# Designing a three-helix minibinder against ribosomal protein bS6

## The target and its site

The target was the small ribosomal subunit protein bS6 from a Poribacteria bacterium, a component of the ribosome's small subunit; the sequence used may represent one domain of it.

Target sequence: MREPRQYEVMFIIKPDLGAERTNDSINQVVEYMESNGCQVKRVERWGIRRLAYEIKKGQKFREGYYVIIIFDCDPQFAEPFKRWLMLRDEVLRVLLVRSEADPTKPIKPPTVEVLDVYEEELTPPQTTASSQASSQQSEKEG

The binder was a minibinder of 82 residues, built from three helices.

Starting design: EEEEEEIEEIKKEIRRMVEAAAKRTSDMEEAYRSIKRRIRRRVPNMSPERFRYLLYFLAEQILAMFPREEEEEEEEEERRRR

Backbone model:
Amino acid sequence: MREPRQYEVMFIIKPDLGAERTNDSINQVVEYMESNGCQVKRVERWGIRRLAYEIKKGQKFREGYYVIIIFDCDPQFAEPFKRWLMLRDEVLRVLLVRSEADPTKPIKPPTVEVLDVYEEELTPPQTTASSQASSQQSEKEG
Amino acid sequence: EEEEEEIEEIKKEIRRMVEAAAKRTSDMEEAYRSIKRRIRRRVPNMSPERFRYLLYFLAEQILAMFPREEEEEEEEEERRRR
């Protein structure tokens, strides 16, 4: 048995899934991690945040839903997990690094907070065909 | 107040380091580790909480600025640098 190490994964989910599908995606990620021997120690949902640069995946995104998970796993699983996570359609970006964080402490978002950036997110954006759906939005069309 | 000003200066340094790293590599984790070491040397006495704040700022910059390995190949193909 290899010595597990603590990692953090920070990943960005498409911002237009809505609360239910976003939670489902996060739960599926956690279930995958646990089924592969990871011990998930903390899940932080920072919510929708403005991106420093546009991300292109089929379409362009200026915002994304940020998730941070602190967990222990076998170091050999880290790279396969990262690749698996990057292949998910709803996941825009993944950063997986070793972690020194105390998982009992909350993780505060480092950039400008929610309200100023999320004004348009509180009202559905009118900029895309996806934005006209009651729960489904394609945000980068704005 | 001087600590807040120092933090903002370091964030500017981080942005520059991330931009430079993105030109050299598509390996986000390598860039993170390299820049993390530079930040640690820059502020060896910073409280753990503030250092962690800077690390999450670093991660946020890298996540948005670096393409995925697959996207790098696509961007090179559609690259307009010629």

Structures and outcomes alike were computed, the complexes being predicted and then judged at the binding interface; nothing was measured.

The site on the target combined three surfaces. Its strands offered a largely nonpolar face, including M10, I12, W46, Y66 and L95, with the charged residues E8 and R93 among them. One loop ran from A52 to K56. A second stretch, from E100 to L115, held acidic residues, K105, and the nonpolar P110 and V112.

In the starting design, helix 3 of the binder covered most of this site. L63 lay on the strand face, Y56 reached E8, W46, I107 and P110, and E71 formed a salt bridge with R93. Helix 2 added M28 and Y32 against L95, and paired K36 and R40 with E100. Each variant below was compared with the reference, meaning the best design up to that point.

## Helix 3 on the strand face

Consider Y56K, L63E and A64E, all on helix 3, which were predicted to worsen binding severely. In the reference, Y56 hydrogen-bonded to the target's E8 and packed on W46, I107 and P110, L63 sat among M10, I12 and L95, and A64 touched L51 and A52. The model settled on no reliable placement for the variant, so its new contacts could not be read. A likely reason is that acidic side chains were poorly suited to such a nonpolar surface. The reference was kept.

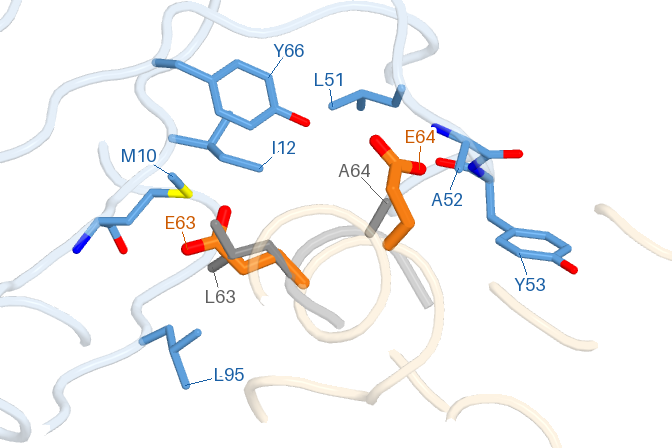
L63E and A64E laid onto the earlier design's pose, near the target's M10, I12, L51, A52, Y53, Y66 and L95 (old side chains gray, new ones orange, target residues blue). Here and below, any dashes link polar atoms that lie close in one sampled model; the text follows the consensus of the predictions, so the two can differ.

Following F57Y, the binder was predicted to bind the target about as tightly as the reference. F57, on helix 3, packed on P110 of the target; Y57 did the same and also reached V112. Elsewhere, E60 lost T111, L63 lost Y66, and the backbone hydrogen bond from F66 to R93 disappeared. The tyrosine probably served because it kept an aromatic ring against the proline. The substitution was not carried forward.

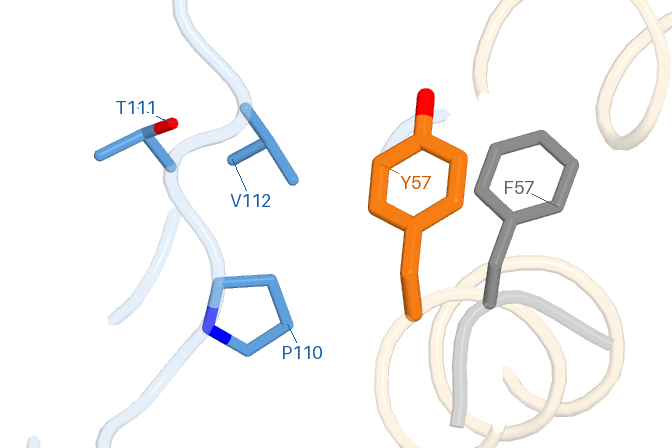
F57Y beside the target's P110, T111 and V112.

When E49N, Y53I and L63F were introduced together, the prediction was looser binding. E49 had formed a salt bridge with the target's K105, and the binder's Y53 had packed on P110 and hydrogen-bonded to its backbone; N49 and I53 held no steady contact. F63 kept most of L63's neighbors but lost M10 and the backbone hydrogen bond to R93. The pose shifted, and Y56 and F57 both came away from P110. Neutral N49 could not replace the salt bridge, which may have contributed, but the three effects could not be separated. The reference stood.

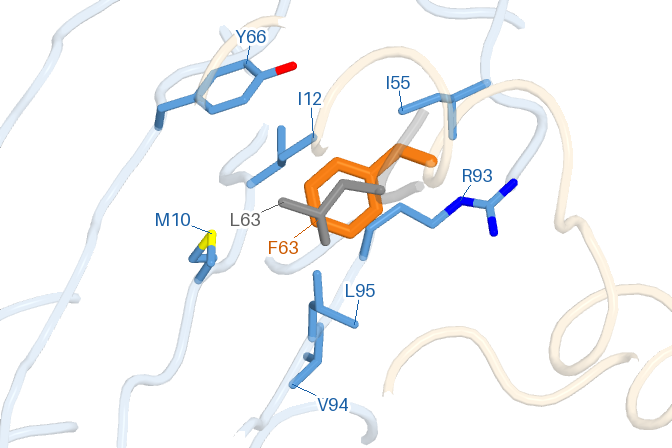
L63F near the target's M10, I12, I55, Y66, R93, V94 and L95.

Consider L63Y and R68L, which were predicted to worsen binding severely. L63 had packed across the strand face, while R68, further along helix 3, had hydrogen-bonded to the backbone of M86 despite lying near the like-charged K57. Again no dependable pose emerged. Tyrosine is larger than leucine and carries a polar hydroxyl, so it may have fitted this nonpolar patch poorly; the share due to R68L remained unknown. Neither substitution was kept.

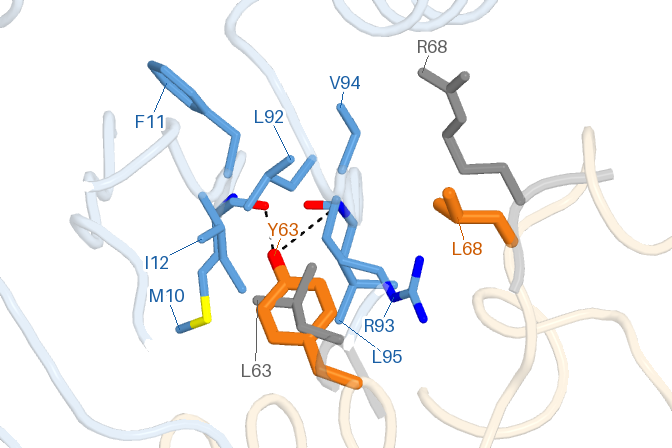
L63Y and R68L near the target's M10, F11, I12, L92, R93, V94 and L95.

Following I10V, F57Y and R68K, the binder was predicted to bind about as tightly as the reference. Residue 10, on helix 1, had no steady target contact before or after. Y57 still packed on P110, whereas K68 lost the hydrogen bond to M86, and E60 lost T111. Moving out of R68's position also relieved the like charge near K57, which may have offset the lost bond. The reference was unchanged.

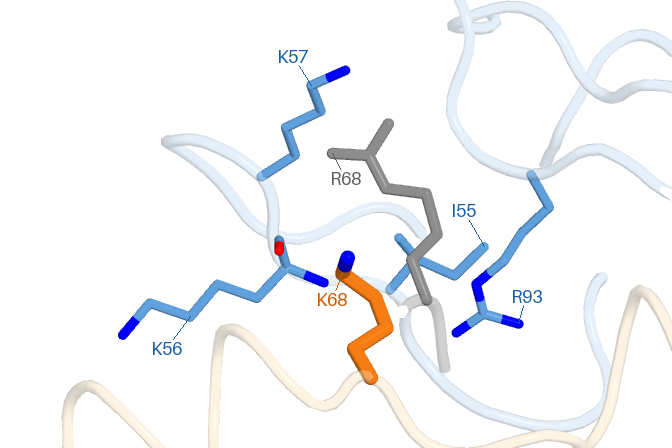
R68K, with the old binder laid onto the new pose, near the target's I55, K56, K57 and R93.

## Helix 2 and the ends of helix 3

When M28K was introduced alone, the prediction was steady binding. M28, on helix 2, packed on L95 of the target, and K28 still did so, although Y32 lost its own contact with L95 and E60 lost T111. Lysine has a long hydrocarbon chain, which may have stood in for methionine against the leucine. The substitution was not adopted.

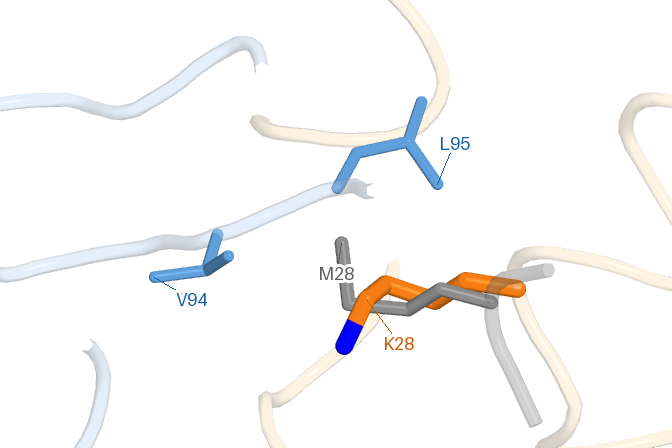
M28K beside the target's V94 and L95.

Consider E49L, Y53W and R68L, all on helix 3, which were predicted to worsen binding. L49 lost the salt bridge with K105. W53 still packed on P110 but no longer hydrogen-bonded to its backbone, and L68 made only slight contact with R93. The pose shifted, costing E29 its packing on K82, Y32 its contact with L95 and E60 its contact with T111. Uncharged leucine could not pair with K105, one plausible cause among several. The reference was retained.

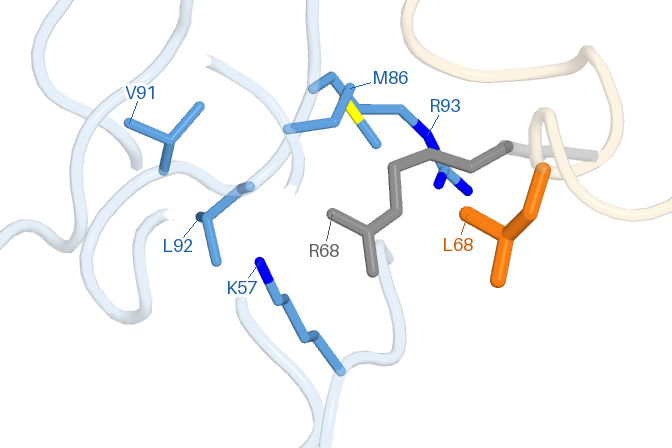
R68L near the target's K57, M86, V91, L92 and R93.

## Helix 3 between sheet and loops

Following E60V and P67G, the binder was predicted to bind the target more tightly. E60, on helix 3, had formed a salt bridge with the target's R49, hydrogen-bonded to T111 and packed on Y66; V60 gave up the polar contacts and packed on W46 and Y66. Residue 67 touched R93 only lightly in both designs. K11 and the binder's Y53 gained hydrogen bonds to T111. Nonpolar valine probably suited the aromatic side chains of W46 and Y66, though the contribution of P67G was not isolated. Both substitutions were carried forward into the new reference.

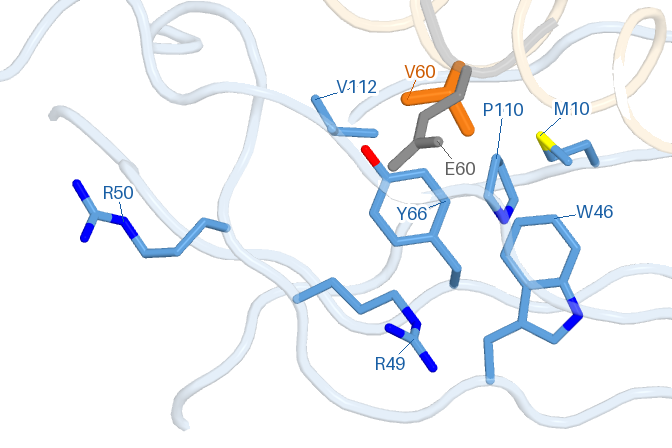
E60V near the target's M10, W46, R49, R50, Y66, P110 and V112.

When Y56R, R68I and E71H were introduced, the prediction was looser binding. R56 gained salt bridges with E8 and E44 of the target and kept W46, I107 and P110, but lost M10. I68 packed on the target's Y53, as R68 had. H71 lost the salt bridge with R93, and the binder's Y53 lost its side-chain hydrogen bond to T111. Histidine lacks the negative charge that R93 had been paired with, which may explain part of the loss. The reference stood.

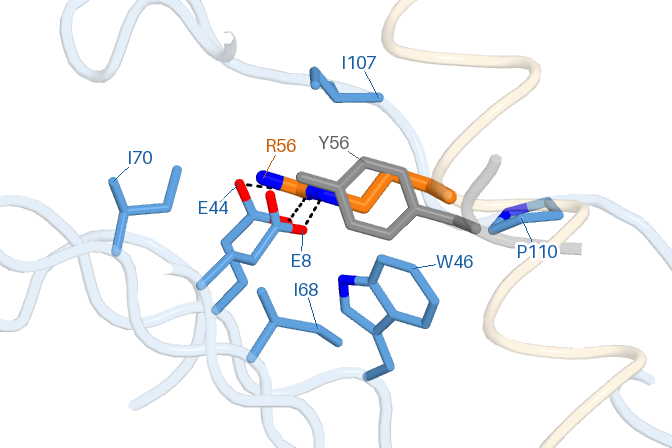
Y56R near the target's E8, E44, W46, I68, I70, I107 and P110.

Consider Q61N, R68Q and E71D, which were predicted to leave binding about level. Q61 had only grazed A52 and V112, and N61 packed on the target's Y53 instead. Q68 exchanged packing on that tyrosine for a hydrogen bond to the backbone of E54. D71 held the salt bridge with R93, and E19 gained a hydrogen bond to the target's Y53. Retaining an acid at 71 probably helped to preserve binding. None of the three was carried forward.

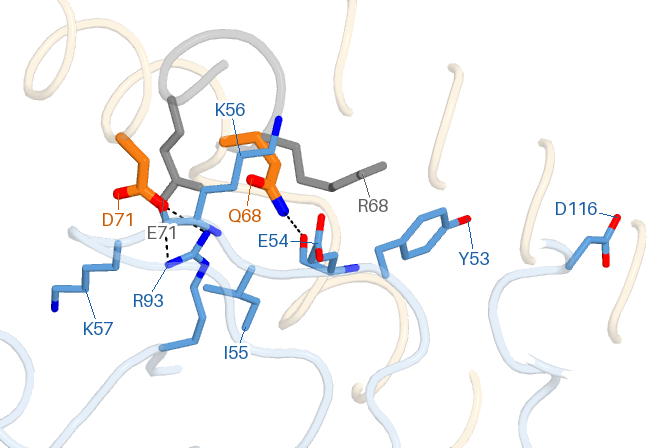
R68Q and E71D near the target's Y53, E54, I55, K56, K57, R93 and D116.

## The P110 loop and the charged flank

Following F57K and E71D, the binder was predicted to bind the target less tightly. F57 had packed on P110, whereas K57 found no steady contact. D71 now merely approached R93 without a salt bridge, and K11 and the binder's Y53 lost hydrogen bonds to T111. Lysine has no aromatic ring to set against the proline, a probable but unisolated cause. The reference was kept.

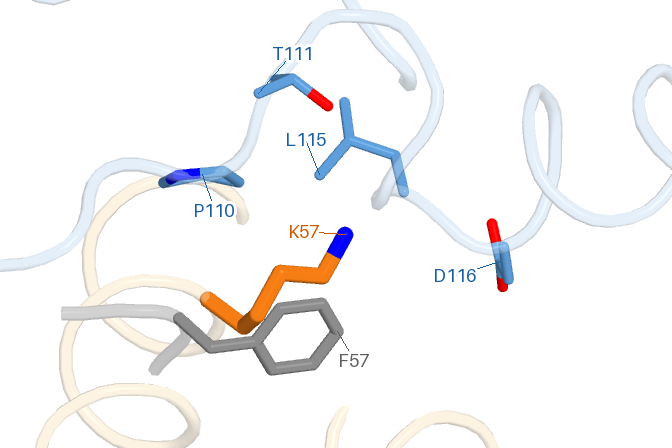
F57K near the target's P110, T111, L115 and D116.

When R52M and R68E were introduced, the prediction was looser binding. R52, on helix 3, had packed on A101 and hydrogen-bonded to the backbone of D102; M52 packed on E100 and A101 without that bond. E68 packed on the target's Y53 and E54, and E71 lost its salt bridge with R93. Placing E68 beside the acidic E54 may have been unfavorable, as like charges repel. Neither substitution was adopted.

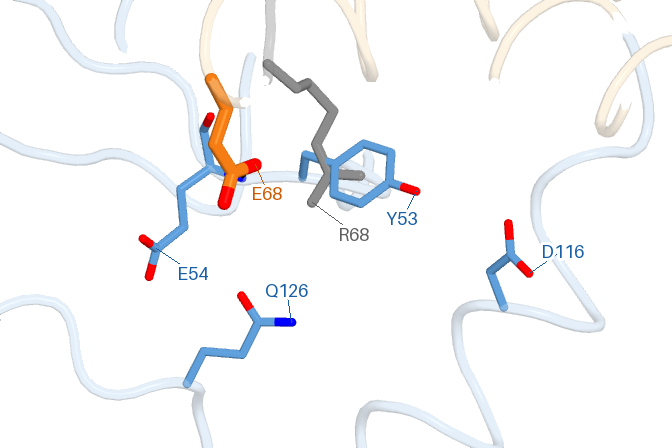
R68E near the target's Y53, E54, D116 and Q126.

Consider R52K, Y56H and E75S, which were predicted to worsen binding. K52 kept A101 but lost the hydrogen bond to D102. H56 still hydrogen-bonded to E8 and packed on I107 and P110, but lost M10 and W46. S75 gave up a salt bridge with K56 of the target, and E71 lost the one with R93. Histidine's smaller ring probably covered less of the nonpolar surface, though the three changes were not tested apart. The reference was unchanged.

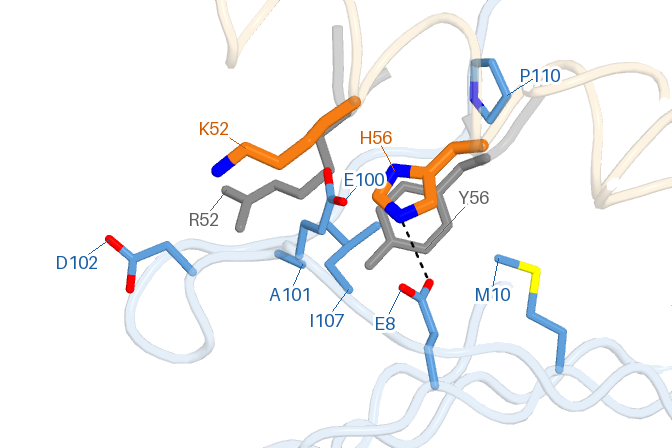
Y56H and R52K near the target's E8, M10, E100, A101, D102, I107 and P110.

Following Y56E and E75A, the binder was predicted to bind the target less tightly. E56 retained W46, I107 and P110 but lost M10, and its hydrogen bond to E8 was replaced by a clash of like charges. A75 lost the salt bridge with K56. Repulsion between E56 and E8 was a plausible contributor, alongside that loss. The reference stood.

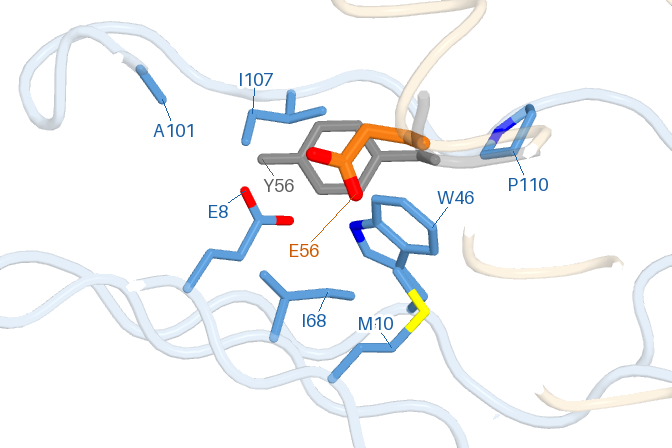
Y56E near the target's E8, M10, W46, I68, A101, I107 and P110.

## Around V112 and the target's Y53

When Q61M was introduced alone, the prediction was tighter binding. Q61, on helix 3, had grazed A52 and V112 of the target; M61 grazed V112 and L115. R52 also moved close to the like-charged K105, which would not be expected to help. Nonpolar methionine may have suited V112 and L115 better than glutamine, but contacts this slight did not fully explain the gain. Q61M was carried forward.

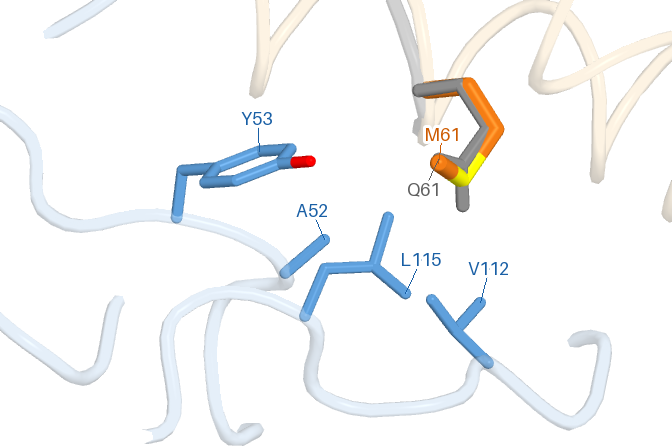
Q61M near the target's A52, Y53, V112 and L115.

Consider M28S, M65I and E76A, which were predicted to improve binding. S28, on helix 2, touched L95 lightly, where M28 had also touched V94. I65, on helix 3, packed on the target's Y53 just as M65 had, and residue 76 had no steady contact in either design. E29 came close to the like-charged E79. These contacts did not explain the improvement, and no single substitution could be credited. All three were carried forward.

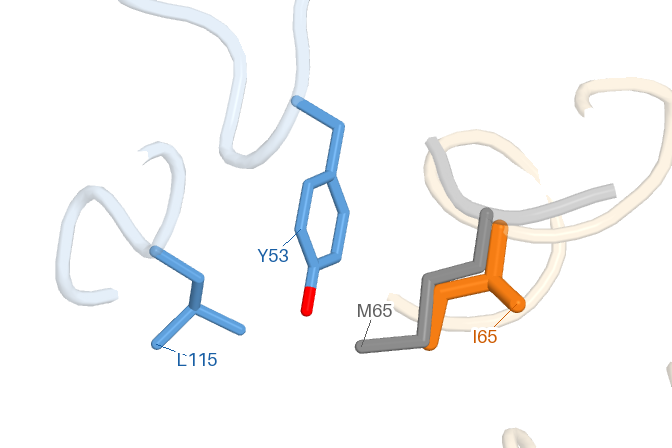
M65I near the target's Y53 and L115.

Following R52M, F57Y and R68K, the binder was predicted to bind the target less tightly. All three new side chains kept their predecessors' packing: M52 on A101, Y57 on P110 and V112, and K68 on the target's Y53. K36 gained a salt bridge with E100. V60 exchanged W46 for M10, Y56 lost M10, and F66 lost its backbone hydrogen bond to R93. The contacts offered no clear reason for the loss. The reference was retained.

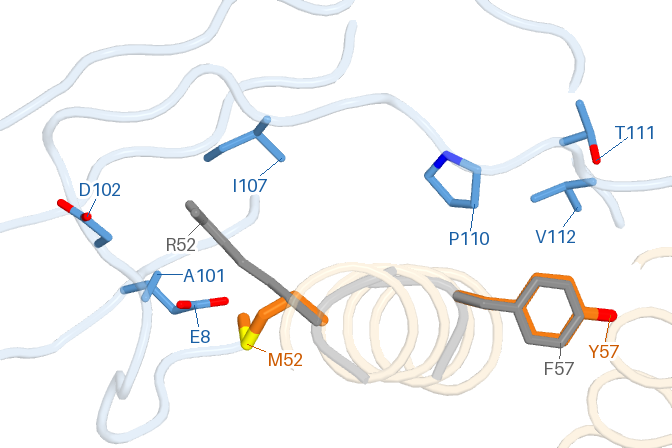
F57Y and R52M near the target's E8, A101, D102, I107, P110, T111 and V112.

## The flank at K105, E113 and L115

When E49D, F57Y and E73R were introduced, the prediction was tighter binding. E49 had lost steady contact in the current reference, and D49 formed a salt bridge with K105 of the target. Y57 kept P110 and V112 and added a hydrogen bond to E113, while R73, like E73, made no steady contact. V60 gained M10, although Y56 lost it and F66 lost its backbone hydrogen bond to R93. The new polar contacts at 49 and 57 may account for the gain, but their shares were not separated. All three substitutions were carried forward.

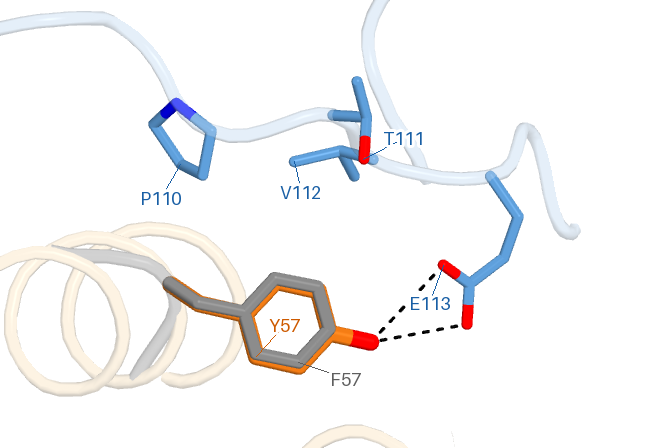
F57Y near the target's P110, T111, V112 and E113.

Consider R15V, on helix 1, which was predicted to leave binding about level. R15 had formed a salt bridge with E113 and packed on L115; V15 lost the former and touched L115 only lightly. Burying charges costs them their contact with water, so the salt bridge may have contributed little overall. R15 was therefore kept.

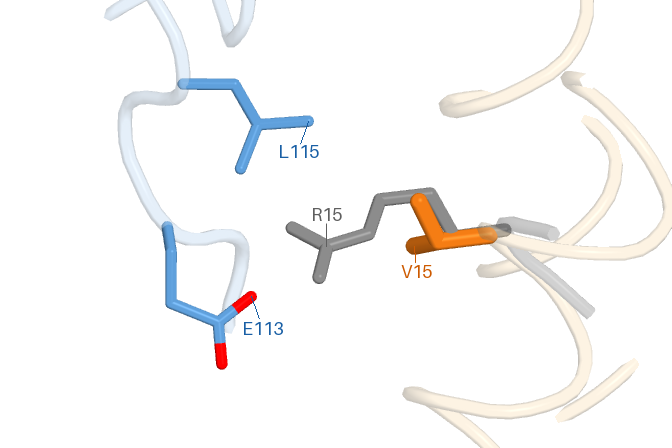
R15V beside the target's E113 and L115.

## The final design

The best design overall was the reference carrying M28S, E49D, F57Y, E60V, Q61M, M65I, P67G, E73R and E76A. It was predicted to bind far more tightly than the starting design, with a confidently modelled interface.

Final design: EEEEEEIEEIKKEIRRMVEAAAKRTSDSEEAYRSIKRRIRRRVPNMSPDRFRYLLYYLAVMILAIFGREEEEREEAEERRRR

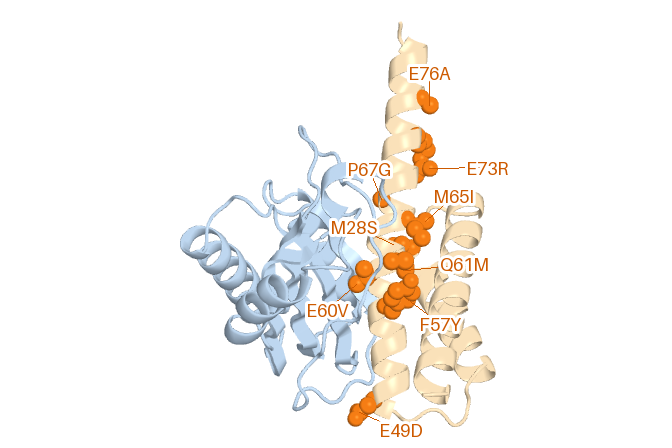
The whole final complex, with the target in pale blue, the binder in pale orange and the side chains that differ from the start as orange spheres.

## What this target wants from a binder

The predictions favored a helix that set nonpolar and aromatic side chains against the strands and P110, with charged residues at its edges. Leucine at 63 was the best choice seen for the patch around M10, I12 and L95: glutamate, phenylalanine and tyrosine all appeared in weaker variants, though always in company. Tyrosine at 56 combined packing with a hydrogen bond to E8, and lysine, arginine, histidine and glutamate there all accompanied losses. Position 57 favored an aromatic residue facing P110, and tyrosine at 53 outlasted isoleucine and tryptophan, again with other changes present. Valine at 60 belonged to a successful pair, and methionine at 61 was the one gain seen with a single substitution.

At the edges, charge had to match. An acid at 49 suited K105, one at 71 suited R93 and one at 75 suited K56, although aspartate at 71 held its salt bridge in only one of two variants. Arginine at 52 was best left alone, since both methionine and lysine coincided with losses. Position 68 gave mixed results and supports no firm rule, while M28K and R15V showed that some contacts could change at little predicted cost. The main things to avoid were charge in the patch around residue 63, an acid facing E8, and the loss of acids that paired with the target's basic residues.